Client: What strikes me first about this site is a phenylalanine on the target's surface, a broad, greasy ring with charged residues all around it. The target is ribosomal RNA small subunit methyltransferase G from Chthonomonas, and the binder is a small helical protein of 63 residues. Here are the two starting sequences.

Target: MLTMEQRRRLVEGAKQFGISLEEWHCDQFATFGALLYETNKFVNLTRIPVDQMVELHFLDSLAISKVLQLSAGSSLLDVGTGAGFPGIPLAIAFPRVHFVLIDGTRKKVEFVRMVIESLALRNVSVFHYRAEDFAKIPSNRSVFDFAVARAVAPMERLLPWLLPFVKAGGYAVAYKGSSVDAELDKLRIAIKTFNGSIERVVSVALPFIEIERKFVLVRKQSSS

Starting binder: SRERIEREIATIEDPEIRRFARAFFKVVLGADDPDESLERGLSMLDDPAVRREARRVYDRYKA

Backbone model:
């Protein structure tokens, strides 16, 4: 479910992030888009119209590659993945990176599982967990190179959902909107509690639409 | 088989439900435990009519 124009925008927009998409990647994005919007008729997965899917779902998800190096063998946790964002677009684009996706909503996890199986993705797994409960499993703590969230939540709620999973020297990354600067002063106390420090706040313009995505990069400190 | 499930899916009158059912049963029938996969997938579906069609197709496939 990609028009020729949507396919062109996807390829050109990803290129602006340094991502080279081949026809088989575009076929996977097309299949994902079709599954999303067919299922959305019967399960409430997204409010974004299909004519904005490329910019507001796919390219928005991929924009993190402007601020992180997703090297082969890296591992990334997507917390609150919803309908698979940003995790599924990233898993398509970076087949040698390992992805774990979690969401507290069973319906969304089952949808994402259907996507993973239909696309035959081998580098991604999805689990029905809230972040708080996932962190209680000792083998999940401090094991990911990256933990990310694309969710409408204040940073002080996102930090405990992300930082416990990140290796020392790794990154928690939040997809944020325009008002994040007002949050930063309040974060100084909370962020030290989770052994993190704000390294960067980066704005990335989304191609073909007048929207900027802000990323807050929080480095996990060594505790020794 | 793939032919059997397609015959049962074809009995669904609503073309939107048919398109969804093809993706849905590819997942369910590809799982290690299709009965368990069906129940997980049905838990995703709020609409009783869609749940009923999916269960009917599966039951006829297994018969």
């Amino acid at each position: 479910m990609l028009t020729m124009e949507q396919r062109r925008r996807l390829v050109e927009g990803a290129k602006q992030f340094g991502i080279s998409l081949e026809e088989w990647h575009c076929d996977q994005f097309a299949t994902f888009g079709a599954l999303l919007y067919e299922t959305n008729k019967f399960v409430n997965l997204t409010r974004i119209p299909v004519d904005q899917m490329v910019e507001l779902h796919f390219l928005d998800s991929l924009a993190i590659s402007k601020v992180l190096q997703l090297s082969a063998g890296s591992s990334l946790l997507d917390v609150g993945t919803g309908a698979g964002f940003p995790g599924i677009p990233l898993a398509i684009a970076f087949p040698r990176v390992h992805f774990v996706l979690i969401d507290g909503t069973r319906k969304k996890v089952e949808f994402v599982r259907m996507v993973i199986e239909s696309l035959a993705l081998r580098n991604v797994s999805v689990f029905h967990y809230r972040a708080e409960d996932f962190a209680k499993i000792p083998s999940n703590r401090s094991v990911f190179d990256f933990a990310v969230a694309r969710a409408v939540a204040p940073m002080e709620r996102l930090l405990p959902w992300l930082l416990p999973f990140v290796k020392a020297g790794g990154y928690a990354v939040a997809y944020k909107g325009s008002s994040v600067d007002a949050e930063l002063d309040k974060l100084r106390i909370a962020i030290k509690t989770f052994n993190g420090s704000i390294e960067r706040v980066v704005s990335v313009a989304l191609p073909f639409i007048e929207i900027e995505r802000k990323f807050v990069l929080v480095r996990k400190q060594s505790s020794s | 088989s793939r032919e059997r499930i397609e015959r049962e899916i074809a009995t669904i009158e609503d073309p939107e439900i048919r398109r969804f059912a093809r993706a849905f049963f590819k997942v369910v029938l590809g799982a290690d435990d299709p009965d368990e996969s069906l129940e997980r997938g049905l838990s995703m579906l709020d609409d009783p009519a869609v749940r009923r069609e999916a269960r009917r197709v599966y039951d006829r496939y297994k018969a």

Consultant: That ring is the target's Phe42. Close by are the target's Val43, Phe111 and Met114, also nonpolar, and around them lie its charged residues: Glu38, Lys41, Lys107, Glu110, Arg113 and Glu117. In the starting model, the binder's helix 2 lies against part of this surface through Glu16, Ile17, Arg19, Phe20 and Val27. Helix 3 adds Arg40 and Met44, and Asp46 in the following loop pairs with the target's Lys107. Which way each change moves binding is a computer's prediction, as are the structures themselves, and no measurement has confirmed any of it.

Client: Then let's begin with R52E, on the binder's helix 4. Would that swap hurt how the binder sticks to the target?

Consultant: No, the prediction is no real effect, and the parent stays as it is. Arg52 has no steady contact with the target, and neither does Glu52. Even a full reversal of charge probably matters little where there is no partner to feel it.

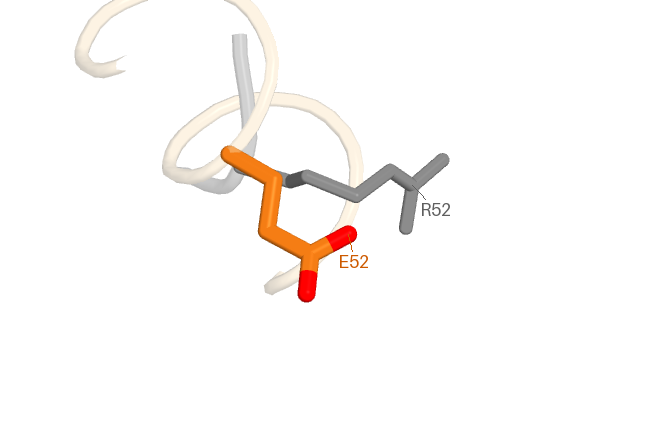
Close-up of R52E, with the old side chain in gray and the new one in orange; no target residue is close enough to be drawn in blue. Throughout, dashed lines are the polar contacts of just the one model drawn; the description keeps to bonds found in a majority of the models.

Client: The next trial makes three swaps at once: E16K and R19I on helix 2, and M44I on helix 3. How would you categorise the set?

Consultant: Affinity-reducing, by a wide margin in the prediction, so the parent is kept. In the parent, Glu16 forms a salt bridge with the target's Lys41, Arg19 forms one with the target's Glu38, and Met44 lies across Thr39, Val43, Lys107, Glu110 and Phe111. The variant has no pose reliable enough to show what replaces those contacts. Lys16 would bring a positive charge towards Lys41, and Ile19 cannot pair with Glu38, so lost charge pairing is a plausible cause. The trial can't divide the blame among the three.

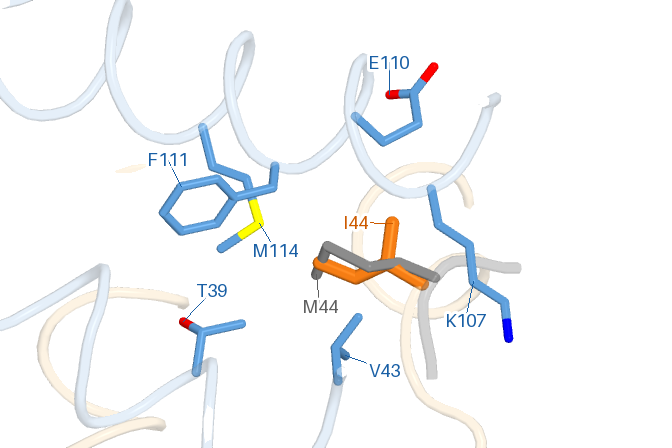
Close-up of M44I, with the target's Thr39, Val43, Lys107, Glu110, Phe111 and Met114.

Client: Now S43R, on helix 3. Is the variant better, worse or the same as the parent for binding?

Consultant: The same, as far as the prediction can tell, and the parent doesn't change. Ser43 only grazes the target's Arg106, Lys107 and Glu110. Arg43 ends up near Arg106, which is also positive, while the binder's Val27 gains a contact with the target's Ser118. The poor charge match may simply count for little at the margin of the interface.

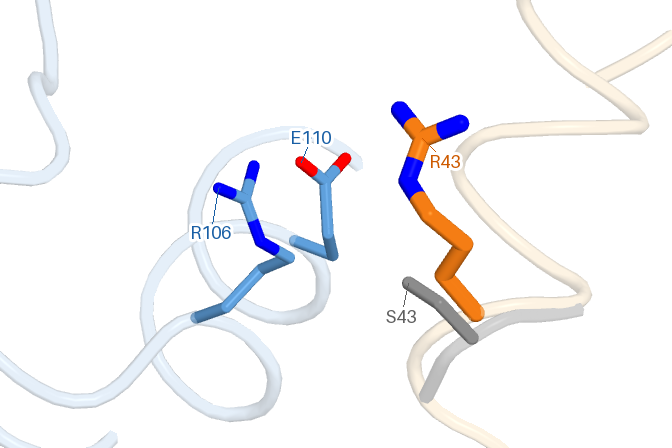
Close-up of S43R, with the target's Arg106 and Glu110.

Client: Back to helix 2 for F20L. Does trading that ring for a smaller side chain hurt binding?

Consultant: No, it's predicted to help, and the variant becomes the parent. Phe20 rests on the target's Thr39, whereas Leu20 meets Phe42. The whole pose shifts too: the binder's Ala23 now touches Lys41 and Phe42, and Phe24 reaches Phe42. In exchange, Glu16 loses Lys41, Ile17 loses Phe42, and Arg40 is no longer crowded by Arg113. The smaller leucine may let helix 2 settle more closely around Phe42.

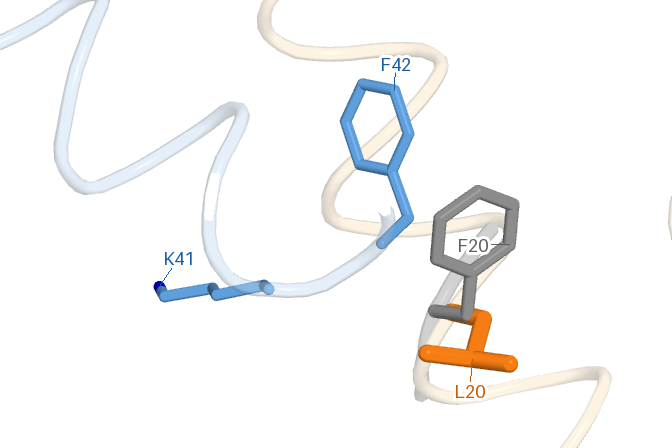
Close-up of F20L, the old binder laid onto the new pose, with the target's Lys41 and Phe42.

Client: With leucine at 20, the next swap is S37M on helix 3. Which category does it fall in?

Consultant: Affinity-reducing, and strongly so in the prediction; the parent stays. That is surprising, because the contacts look richer. Ser37 has no steady contact, while Met37 lies on the target's Met114. The binder's Arg40 also gains Arg113, and its Met44 gains Met114. Nothing in these contacts explains the drop.

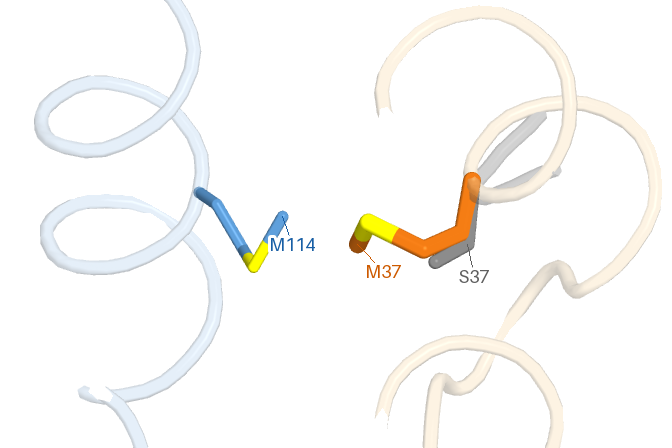
Close-up of S37M, with the target's Met114.

Client: Next is A31Q, in the loop after helix 2. Better, worse or the same as the parent?

Consultant: Better, according to the prediction, so Gln31 is carried forward. Ala31 has no steady contact with the target. Gln31 packs against Met114 and hydrogen-bonds to Ser118. A longer, polar but uncharged side chain probably suits a spot that offers both a nonpolar surface and a hydroxyl.

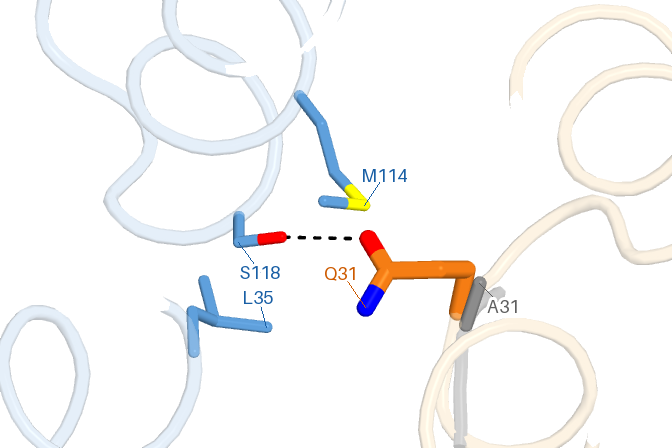
Close-up of A31Q, with the target's Leu35, Met114 and Ser118.

Client: What about M44W on helix 3, made alone? Would it hurt the binding?

Consultant: Yes, it's predicted to hurt badly, and methionine stays in the parent. Yet Trp44 keeps Met44's contacts with the target's Val43, Lys107, Glu110 and Phe111, and adds Thr39, Phe42 and Met114. The one listed loss is the binder's Arg40 against Met114. That hardly seems enough to account for so large a fall, so the cause stays open.

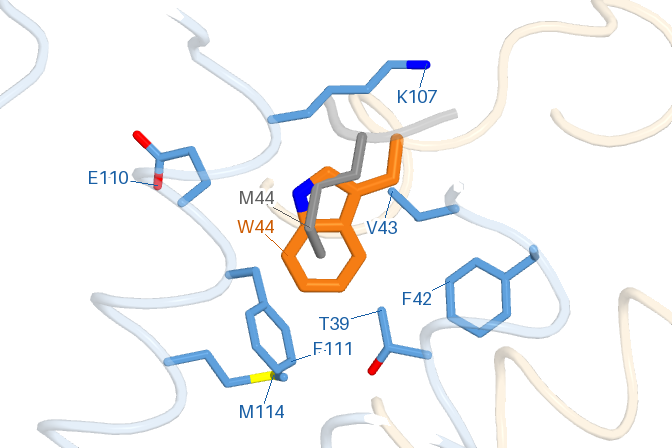
Close-up of M44W, with the target's Thr39, Phe42, Val43, Lys107, Glu110, Phe111 and Met114.

Client: Then F24D, on helix 2. How do you categorise that one?

Consultant: Affinity-reducing, with a large predicted loss, so the parent keeps Phe24. That phenylalanine packs against the target's Phe42. No dependable pose comes out for Asp24, but a charged carboxylate is a poor substitute for an aromatic ring against another ring, which probably explains the result.

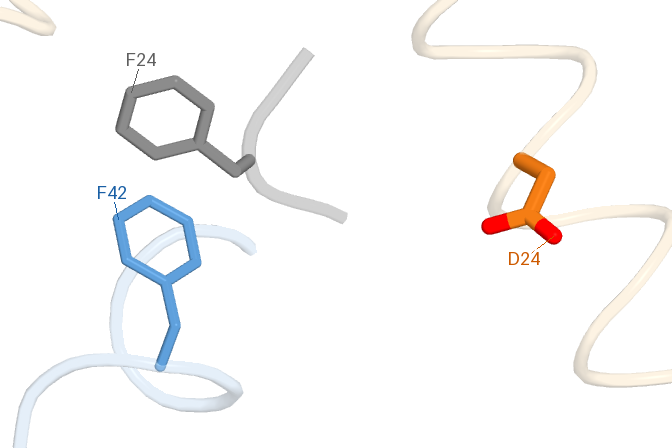
Close-up of F24D, the variant laid onto the earlier design's pose, with the target's Phe42.

Client: The next trial combines S37M, S43D and M44W, all on helix 3. Is the variant better, worse or the same?

Consultant: Better, the prediction says, and all three swaps go into the parent. Met37 covers Met114, which Ser37 doesn't reach. Asp43 only brushes Lys107, much as Ser43 only brushes Lys107 and Glu110. Trp44 spans Phe42, Val43, Lys107, Glu110, Phe111 and Met114, and its side chain hydrogen-bonds to the backbone of Lys107. The binder's Arg40 again gives up Met114.

Client: But S37M and M44W were each judged harmful alone.

Consultant: They were, in slightly different parents, so the gain seems to belong to the combination. S43D has no trial of its own, so its share is unknown. Perhaps the large nonpolar side chains at 37 and 44 work only as a set.

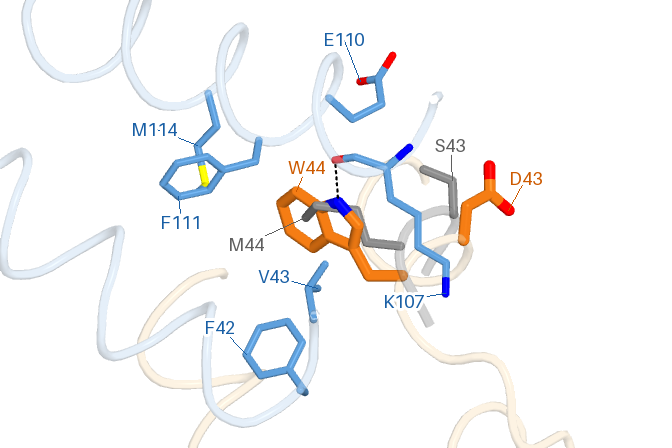
Close-up of M44W and S43D, with the target's Phe42, Val43, Lys107, Glu110, Phe111 and Met114.

Client: On to V27N, on helix 2. Does it hurt?

Consultant: Yes, severely, if the prediction holds, and the parent is unchanged. Val27 sits against the target's Glu38, Phe42 and Met114. The model gives no trustworthy placement for Asn27. A polar amide is likely a poor match for a spot lined by Phe42 and Met114.

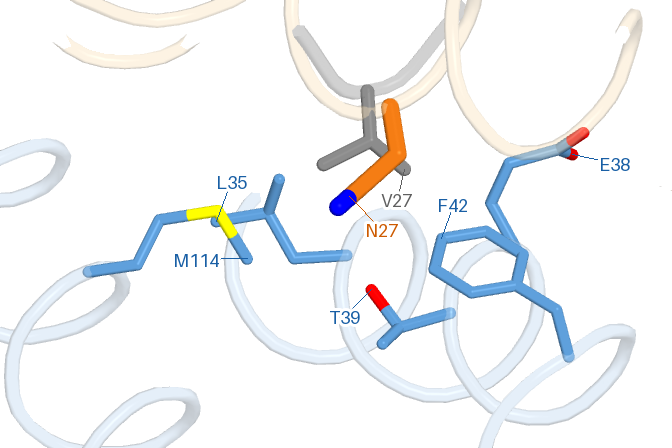
Close-up of V27N, the variant laid onto the earlier design's pose, with the target's Leu35, Glu38, Thr39, Phe42 and Met114.

Client: And Q31A, which puts alanine back in the loop? Your category?

Consultant: Affinity-reducing, again by a lot in the prediction, so Gln31 stays in the parent. The contact with Met114 and the hydrogen bond to Ser118 both vanish, and Ala31 makes no steady contact instead. Alanine is probably just too small to do either job. This agrees with the earlier gain from A31Q.

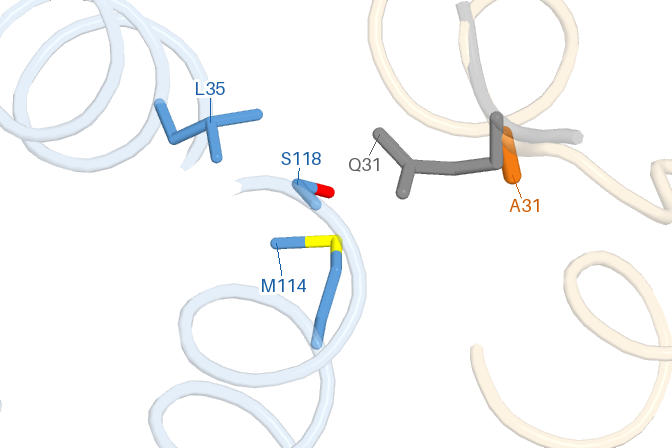
Close-up of Q31A, with the target's Leu35, Met114 and Ser118.

Client: Position 27 again, this time V27A. Better, worse or the same?

Consultant: Worse, and far worse by the prediction; valine stays. Alanine is nonpolar too, so polarity can't be the objection here. Its smaller side chain probably fills too little of the space Val27 occupies beside Glu38, Phe42 and Met114, though the variant's own pose is too uncertain to check.

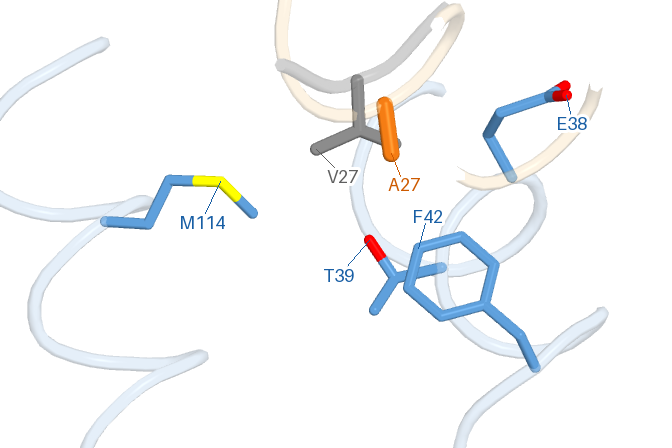
Close-up of V27A, the variant laid onto the earlier design's pose, with the target's Glu38, Thr39, Phe42 and Met114.

Client: Another triple: L20E on helix 2, Q31I in the loop and R40I on helix 3. Would it hurt?

Consultant: Yes, a heavy loss is predicted, and the parent stands. The swaps remove Leu20 from Phe42, Gln31 from Met114 and Ser118, and Arg40 from its salt bridges with the target's Glu110 and Glu117. Isoleucine can't form those salt bridges, and Glu20 would set a charge against a ring. Either could contribute, but the three can't be separated, and the new pose is unreliable.

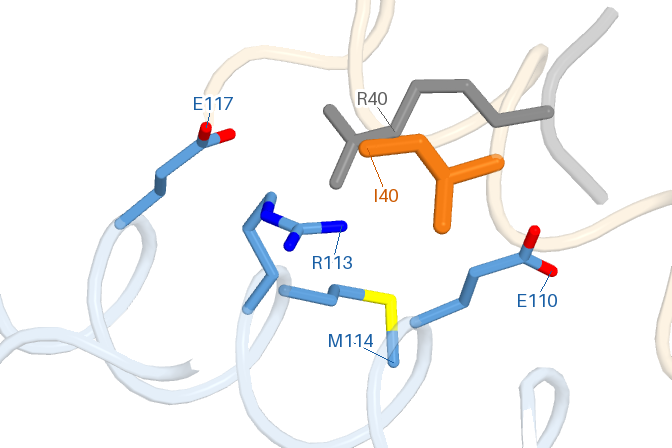
Close-up of R40I, with the target's Glu110, Arg113, Met114 and Glu117.

Client: Now Q31E alone, nearly the same shape as glutamine. Which category?

Consultant: Affinity-reducing, and the predicted loss is large, so the parent keeps glutamine. Gln31 and Glu31 are close in size; the main difference is the negative charge. That charge is the likely problem next to Met114 and Ser118, although no firm pose shows where Glu31 goes.

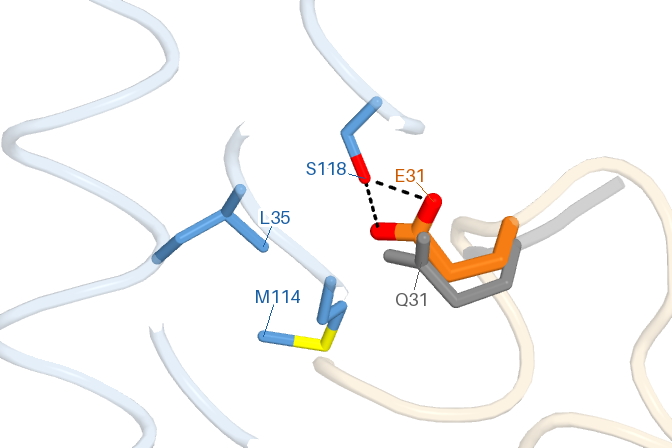
Close-up of Q31E, with the target's Leu35, Met114 and Ser118.

Client: Next, F24Y on helix 2, R40M on helix 3 and D46S in the loop, made together. How does the variant compare with the parent?

Consultant: Worse, by a wide predicted margin, and the parent holds. Phe24 packs on Phe42, Arg40 bridges to Glu110 and Glu117, and Asp46 bridges to Lys107. Neither Met40 nor Ser46 carries a charge, so lost salt bridges are a reasonable suspect. The pose is unclear, and tyrosine at 24 can't be judged from this trial.

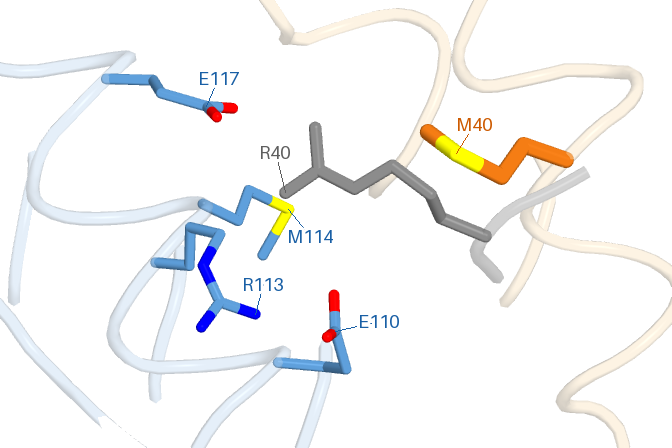
Close-up of R40M, the variant laid onto the earlier design's pose, with the target's Glu110, Arg113, Met114 and Glu117.

Client: And L45E, in the loop after helix 3? Does it hurt?

Consultant: Yes, badly, by the prediction, so Leu45 remains in the parent. It packs on the target's Phe42. Glu45 has no reliable pose, but swapping a nonpolar side chain for a charged one probably spoils that contact.

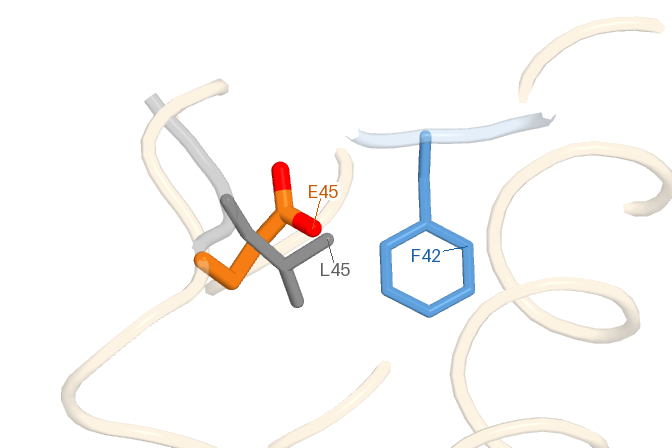
Close-up of L45E, the variant laid onto the earlier design's pose, with the target's Phe42.

Client: What of V27T, a close match to valine in size? Please categorise it.

Consultant: Affinity-reducing, and once more the predicted drop is large; the parent is kept. Threonine has about valine's bulk but carries a hydroxyl, so the added polarity is the likely fault beside Phe42 and Met114. The pose is too uncertain to confirm that.

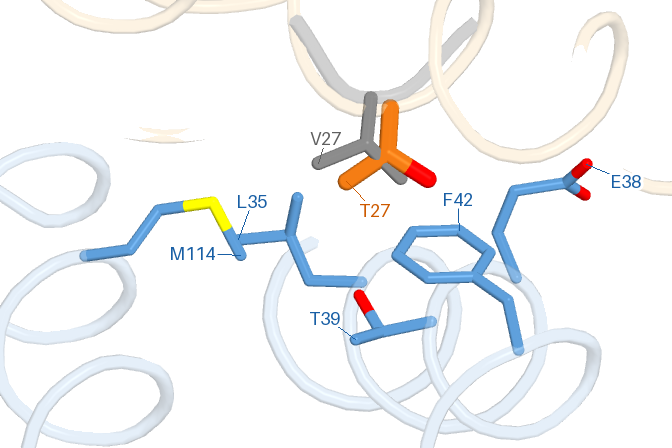
Close-up of V27T, the variant laid onto the earlier design's pose, with the target's Leu35, Glu38, Thr39, Phe42 and Met114.

Client: So which design finishes on top?

Consultant: The one that combines F20L, A31Q, S37M, S43D and M44W. It's predicted to bind far better than the starting binder, and its modelled interface is confident.

Final binder: SRERIEREIATIEDPEIRRLARAFFKVVLGQDDPDEMLERGLDWLDDPAVRREARRVYDRYKA

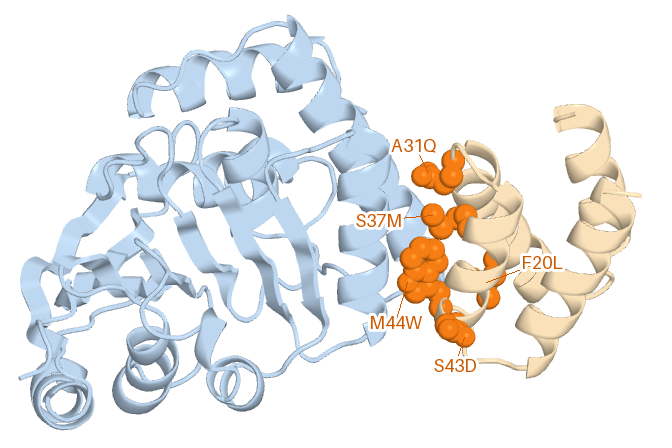
The whole final complex, with the target in pale blue, the binder in pale orange, and the side chains that differ from the start as orange spheres.

Client: What, then, does this target want from a binder?

Consultant: The predictions favor a nonpolar cluster around the target's Phe42 and Met114. On helix 2, that means leucine rather than phenylalanine at 20, an aromatic ring rather than aspartate at 24, and valine at 27, where asparagine, alanine and threonine all fail. Leu45 helps from the loop, and glutamate is disfavored there.

At 31, they favor glutamine: long enough to reach Met114 and Ser118, polar, and uncharged. Alanine and glutamate each do far worse.

On helix 3, tryptophan at 44 is favored alongside Met37 and Asp43, not as a lone change. More contacts don't guarantee a better prediction, as S37M and M44W each show.

Around the rim, opposite charges look useful: Lys26 with the target's Glu38, Arg40 with Glu110 and Glu117, and Asp46 with Lys107. That advice is more tentative, because Lys26 is never varied and the other two change only in groups. Position 52, away from the interface, appears free to vary.